# A helical minibinder against a DUF2226 protein

The starting design is an 87-residue minibinder that rests two helices on a DUF2226 domain-containing protein from Methanobacteriales.

Target sequence: MKKYGLKDIQEEEVDKVLDTYKGGTVSSGDLEKIELTLMNRIKQSVMAVPKIKGTEVMVFLENTRELGGKIKIISEYEGKGLFSRIMGESKVIENLKFQVLDIVEMEIRKSFREYPQIVENFDINIEIVH

Starting design: SEDEEEDKIAEFYERLMALQRKAYRIRRLNPGSIDDETREKIAKVIAALKELKVDIDEEFDEDDDEDLEAIIAIIENFIEDYEEILQ

The predicted pose of the binder on its target:
Amino acid sequence: MKKYGLKDIQEEEVDKVLDTYKGGTVSSGDLEKIELTLMNRIKQSVMAVPKIKGTEVMVFLENTRELGGKIKIISEYEGKGLFSRIMGESKVIENLKFQVLDIVEMEIRKSFREYPQIVENFDINIEIVH
Amino acid sequence: SEDEEEDKIAEFYERLMALQRKAYRIRRLNPGSIDDETREKIAKVIAALKELKVDIDEEFDEDDDEDLEAIIAIIENFIEDYEEILQ
């Protein structure tokens, strides 16, 4: 974990932008910072889910009329335990995918306190691998 | 007895997933600011999650199973998240 303190400072600056966002575009300089901040927050939230042991998060923001874009998440699950044995691997993966989707949308909603409907501007793609 | 224990754990997991999907559906019907009716519906889901945790705690002692620990952690995280939405 390099530059932990620098990431914290950048996140605080971005929070001021996100807390006041009510639609429209953002500066191109803010765009890159928002991408990094969302990527880190989403990764942190998804990694807190039990049975997930690794996550890659990619955020591709669009800034034409309103802020939005695409979010790609690839999460690795542990692949073992009662859930797989009783429900089958396919069902467990489906449930984990839904849990990750819910968490991602909650994180976006929490990040944009004044404009939570921005969640509709994101195309979220989730892949669970093992 | 192990079969009965596993059946109960599976039932608890299914209750959790049903509640999570219900809360998600309610939330997506109101993607913007959540009105009072929606807040009440989410609060009922949170109450059901808390009841689920109580039922699990009554059925099993602490550290009984890694999957139970996972279910409890998921429940606690979702309660925290949904309560934050209701502030």
């Amino acid at each position: 974990m390099k530059k932990y303190g620098l990431k914290d400072i950048q996140e605080e600056e971005v929070d001021k932008v996100l807390d006041t966002y009510k639609g429209g575009t953002v500066s191109s300089g803010d765009l890159e910072k928002i991408e990094l901040t969302l990527m880190n927050r989403i990764k942190q939230s998804v990694m807190a889910v039990p049975k997930i042991k690794g996550t890659e998060v990619m955020v591709f923001l669009e800034n034409t009329r309103e802020l939005g874009g695409k979010i790609k998440i690839i999460s690795e699950y542990e692949g073992k335990g009662l859930f797989s044995r009783i429900m089958g691997e396919s069902k467990v993966i489906e449930n984990l995918k839904f849990q990750v989707l819910d968490i991602v949308e909650m994180e976006i909603r929490k990040s944009f306190r004044e404009y939570p409907q921005i969640v509709e501007n994101f195309d979220i793609n989730i892949e669970i691998v093992h | 007895s192990e079969d009965e224990e596993e059946d109960k754990i599976a039932e608890f997991y299914e209750r959790l997933m049903a509640l999570q999907r219900k809360a998600y559906r309610i939330r997506r019907l109101n993607p913007g600011s959540i009105d009072d009716e929606t807040r009440e519906k989410i609060a009922k889901v949170i109450a059901a999650l808390k009841e689920l945790k109580v039922d699990i705690d009554e059925e099993f002692d602490e550290d009984d199973d890694e999957d139970l620990e996972a279910i409890i952690a998921i429940i606690e995280n979702f309660i925290e998240d949904y309560e934050e939405i209701l502030q």

Binder helix 1 runs along a helical surface of the target from Leu82 to Arg109, and the following loop hydrogen-bonds to that arginine through its backbone. Helix 3 reaches from target Pro50 and Phe83 to Met106 and Lys110. All structures and binding changes here are computed, and none is confirmed by measurement. Each mutant is built on the best design so far, called the template.

## The acidic side chains of helix 3

Asp81→Leu replaces a salt bridge to target Lys110. Of the two, template and mutant, the better predicted binder is the mutant, which becomes the template. Leu81 lies against target Met106, and covering this nonpolar side chain is probably worth more than an ion pair that competes with water.

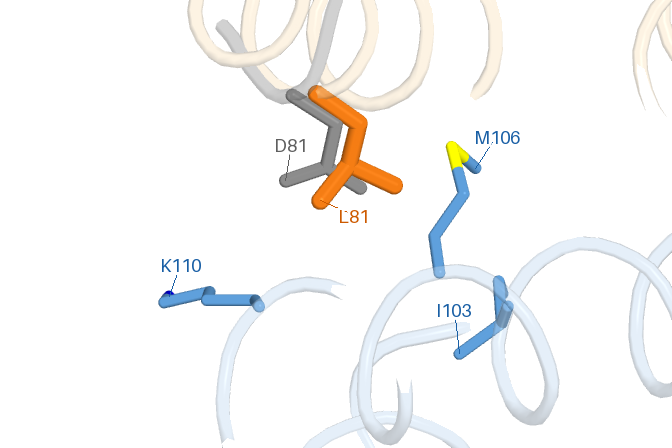
Asp81→Leu beside target Ile103, Met106 and Lys110, with the old side chain gray, the new one orange and target residues blue. Only one of the repeated predictions is pictured each time, with dashes for its possible hydrogen bonds; the text goes by what most predictions agree on, which may be fewer bonds.

Asp67→Ala removes a side chain that pairs with target Lys51, touches Gly81, Leu82 and Phe83, and hydrogen-bonds to the Leu82 backbone. Predicted binding goes up, and the substitution is kept. Ala67 still meets target Leu82 and Phe83, a patch that likely suits a methyl group better than a carboxylate, which is costly to strip of water.

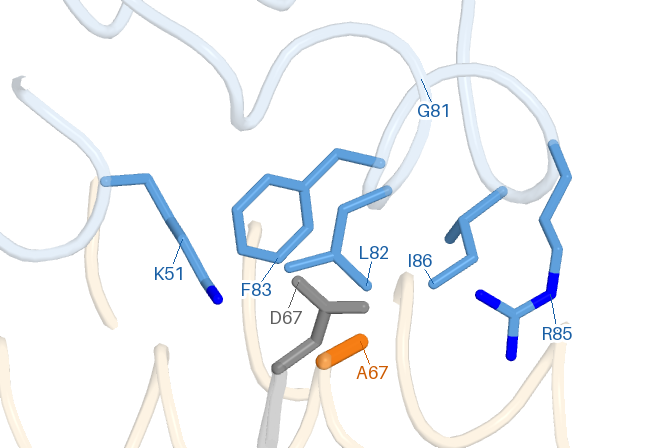
Asp67→Ala with target Lys51, Leu82 and Phe83.

## Helix 1 and its neighbours

Gln20→Ile + Arg27→Ser changes a glutamine hydrogen-bonded to target Gln99 and an arginine that pairs with target Asp102 and lies on Met106. The computed verdict is strongly unfavorable. The mutant cannot be placed reliably on the target. Lost polar contacts may be responsible, but the two effects cannot be separated.

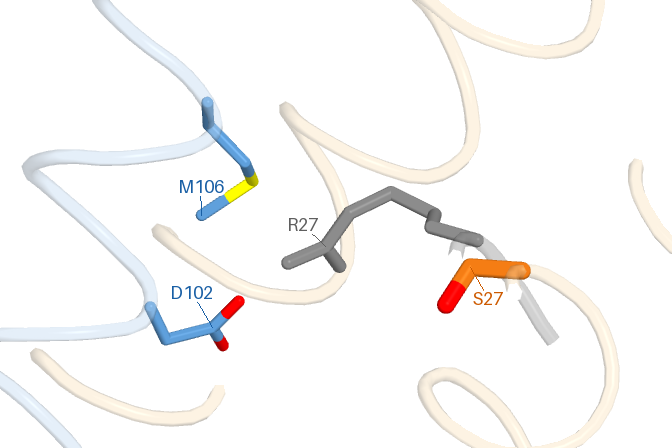
Arg27→Ser with target Asp102 and Met106, the mutant superimposed on the template's pose.

In Arg21→Met + Ile74→Val, the original arginine hydrogen-bonds to target Asn95 and leans on Phe98, while the isoleucine touches target Pro50. Following these substitutions, the target is expected to be bound far worse. Both new residues keep the packing partners, but the hydrogen bond from position 21 disappears. The lost positive charge, the smaller side chain at 74, or both may matter.

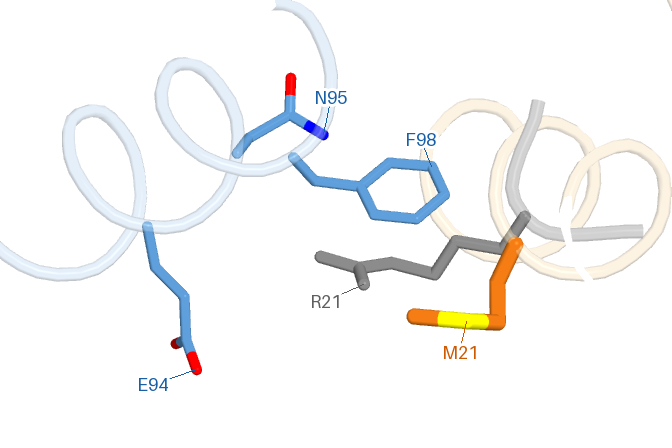
Arg21→Met with target Glu94, Asn95 and Phe98.

Glu14→Leu replaces the salt-bridge partner of target Lys91. Between template and mutant, the prediction favors the template. Leu14 finds no lasting contact, so an ion pair seems to be surrendered for nothing in return.

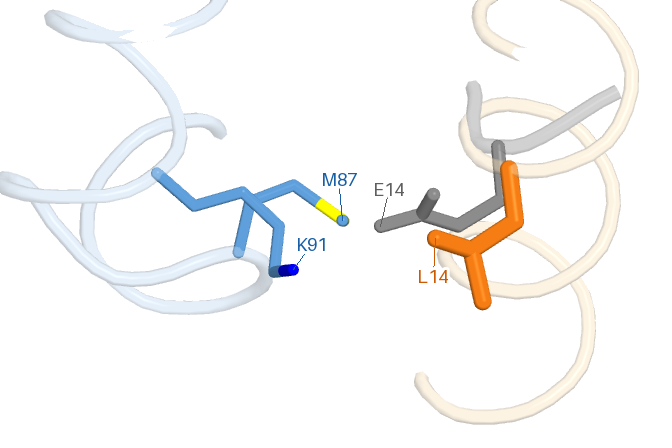
Glu14→Leu with target Met87 and Lys91.

Glu6→Ser shortens a residue that lies along target Arg85 and pairs with its charge. Modelled binding is flat, and the template stands. Ser6 touches target Ile86 instead, suggesting that this salt bridge near the helix end is dispensable.

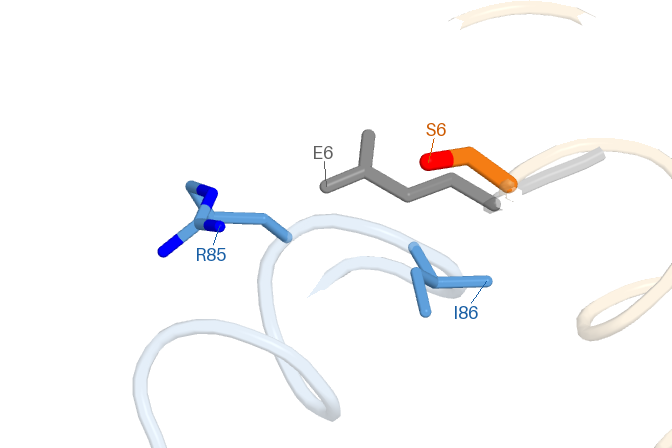
Glu6→Ser with target Arg85 and Ile86.

Arg21→Lys + Asp65→Asn alters the arginine at target Asn95 and Phe98, along with a loop aspartate paired with target Arg85. The predicted verdict is neutral, and neither substitution is kept. Lys21 stays on target Phe98 without the hydrogen bond, and Asn65 only grazes target Leu82. A long, positive side chain at 21 may thus matter more than that particular bond.

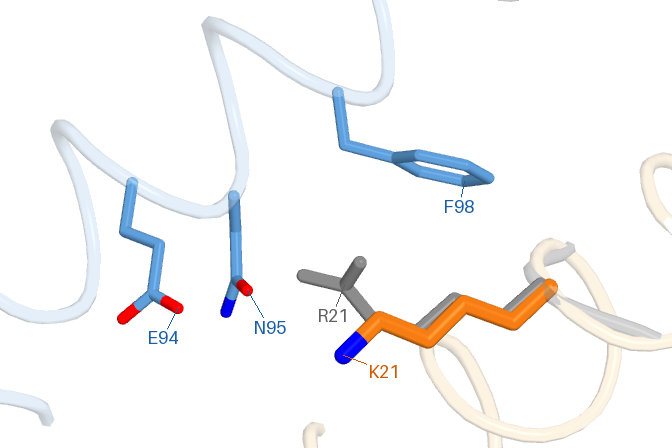
Arg21→Lys with target Glu94, Asn95 and Phe98.

Met17→Leu + Arg27→Leu exchanges a methionine resting on target Asn95 and Gln99, and the arginine at target Asp102 and Met106. After this change, the target is predicted to be bound less well. Leu17 retains only target Asn95, while Leu27 shifts to target Arg109, adding a backbone hydrogen bond. The missing salt bridge is a plausible cause, though either substitution could contribute.

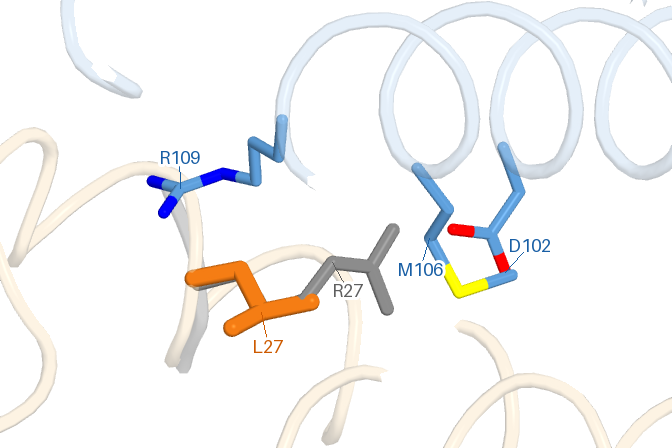
Arg27→Leu with target Asp102, Met106 and Arg109.

## The target surface between Met106 and Phe83

Leu81→Tyr enlarges a residue seated on target Ile103 and Met106. Of the two designs, the template is by far the better predicted binder. Tyr81 keeps both partners and hydrogen-bonds to the backbone of target Ser45, so its contacts do not explain the drop. The ring may simply be too bulky.

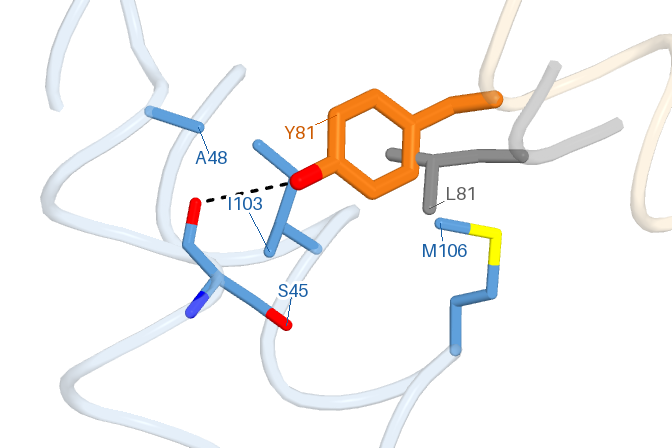
Leu81→Tyr with target Ser45, Ile103 and Met106.

Tyr13→Leu removes a ring that lies against target Phe83 and Met87. Computed binding falls sharply. No dependable bound arrangement emerges, which suggests that leucine lacks the reach or flat surface needed to seat helix 1.

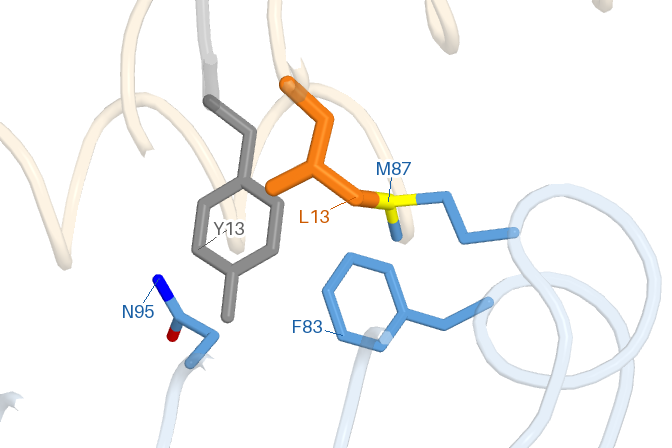
Tyr13→Leu with target Phe83, Met87 and Asn95.

Arg21→Trp + Arg27→Gly replaces two arginines, one at target Asn95 and Phe98, the other at target Asp102 and Met106. The modelled verdict is heavily unfavorable. The binder's placement becomes uncertain. Lost charges, tryptophan's bulk and glycine's tendency to loosen helices are all possible causes.

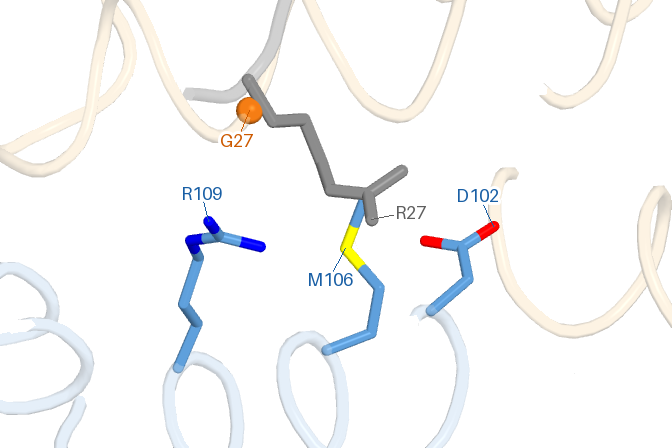
Arg27→Gly with target Asp102, Met106 and Arg109.

Met17→Phe puts a ring where methionine meets target Asn95 and Gln99. Following this substitution, the target is expected to be held more weakly. Phe17 touches target Asn95 and Phe98 but leaves Gln99, so a flexible, unbranched chain may fit this spot better.

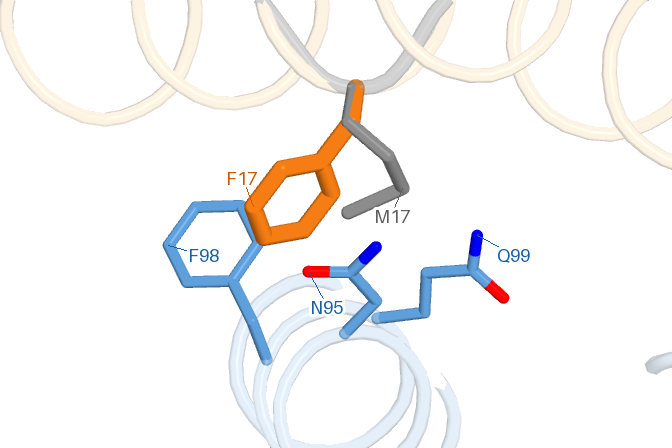
Met17→Phe with target Asn95, Phe98 and Gln99.

Ala67→Ser adds a hydroxyl to the methyl group facing target Leu82 and Phe83. The better binder of this pair is predicted to be the template. Ser67 hydrogen-bonds to the backbone of target Phe83 but loses Leu82. As with aspartate, a polar bond apparently fails to repay the cost of shedding water here.

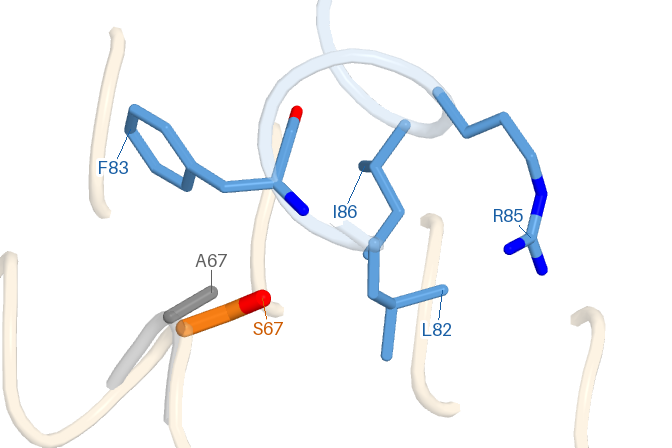
Ala67→Ser with target Leu82 and Phe83.

Tyr82→His changes a binder residue that hydrogen-bonds to target Asp102 and covers Met106. Predicted binding drops steeply. His82 touches the aspartate but makes neither original interaction, probably because it is too short.

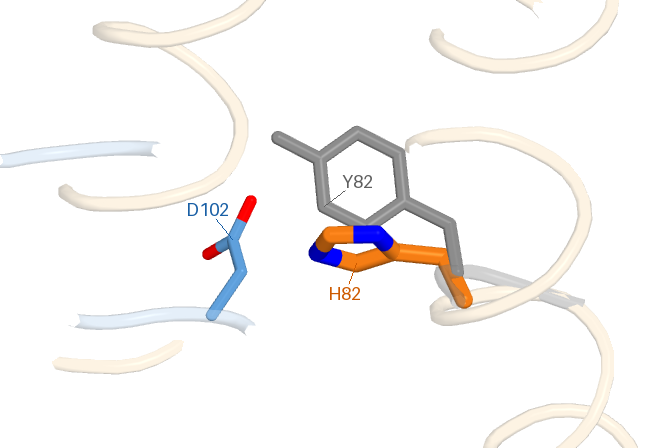
Tyr82→His with target Asp102, the template superimposed on the mutant's pose.

## The edges at target Pro50 and Pro116

Ile74→Met lengthens the side chain on target Pro50. The computed verdict is neutral, so isoleucine stays. Met74 keeps that contact and also reaches target Phe83, a gain perhaps offset by the cost of ordering a flexible chain.

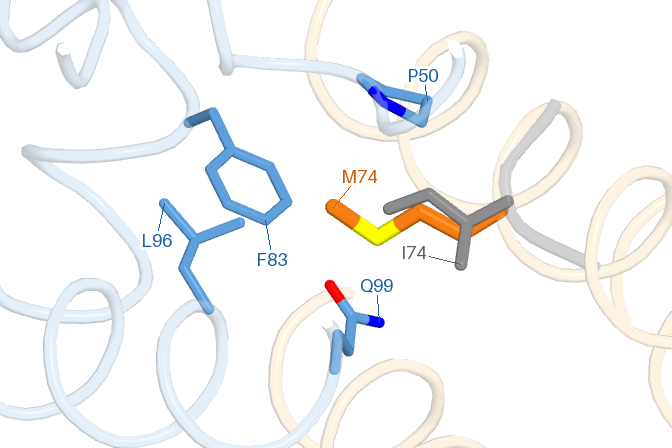
Ile74→Met with target Pro50 and Phe83.

Ser33→Pro + Ala70→Thr alters a loop serine that just brushes target Pro116 and an alanine on target Phe83. With both in place, the target is predicted to be bound better, and the mutant becomes the template. Pro33 settles against target Pro116, while Thr70 contacts target Lys51 as well as Phe83. A stiffer loop, fuller packing or both could account for the gain.

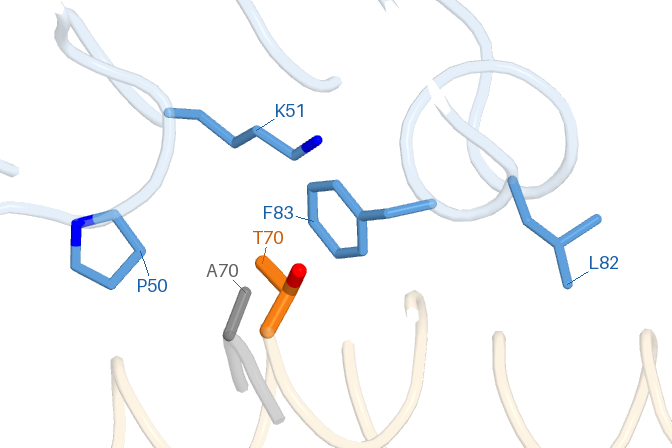
Ala70→Thr with target Pro50, Lys51, Leu82 and Phe83.

## The interface as a whole

The best design carries Ser33→Pro + Asp67→Ala + Ala70→Thr + Asp81→Leu. It is predicted to bind far better than the starting design, with a confidently modelled interface.

Final design: SEDEEEDKIAEFYERLMALQRKAYRIRRLNPGPIDDETREKIAKVIAALKELKVDIDEEFDEDDDEALETIIAIIENFIELYEEILQ

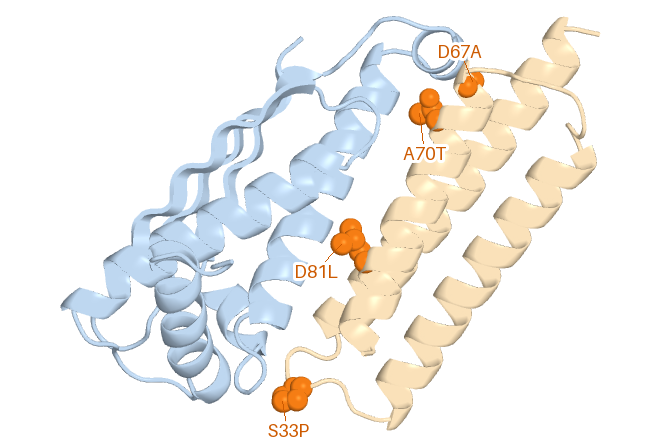
The final complex, with the target pale blue, the binder pale orange and side chains that differ from the start as orange spheres.

On binder helix 1, the predictions favor an aromatic residue at 13 against target Phe83 and Met87, an acid at 14 for target Lys91, and flexible methionine at 17. They also lean toward long, positive side chains at 21 and 27, although that evidence comes only from double mutants.

On helix 3, they favor a small nonpolar residue at 67, leucine at 81 over target Ile103 and Met106, and tyrosine at 82 to reach target Asp102. Binder Pro33 and Thr70 are supported as a pair, while position 6 tolerates serine and 74 tolerates methionine. The predictions argue against polar groups at 67, large rings at 17 or 81, and smaller replacements for the tyrosines at 13 and 82.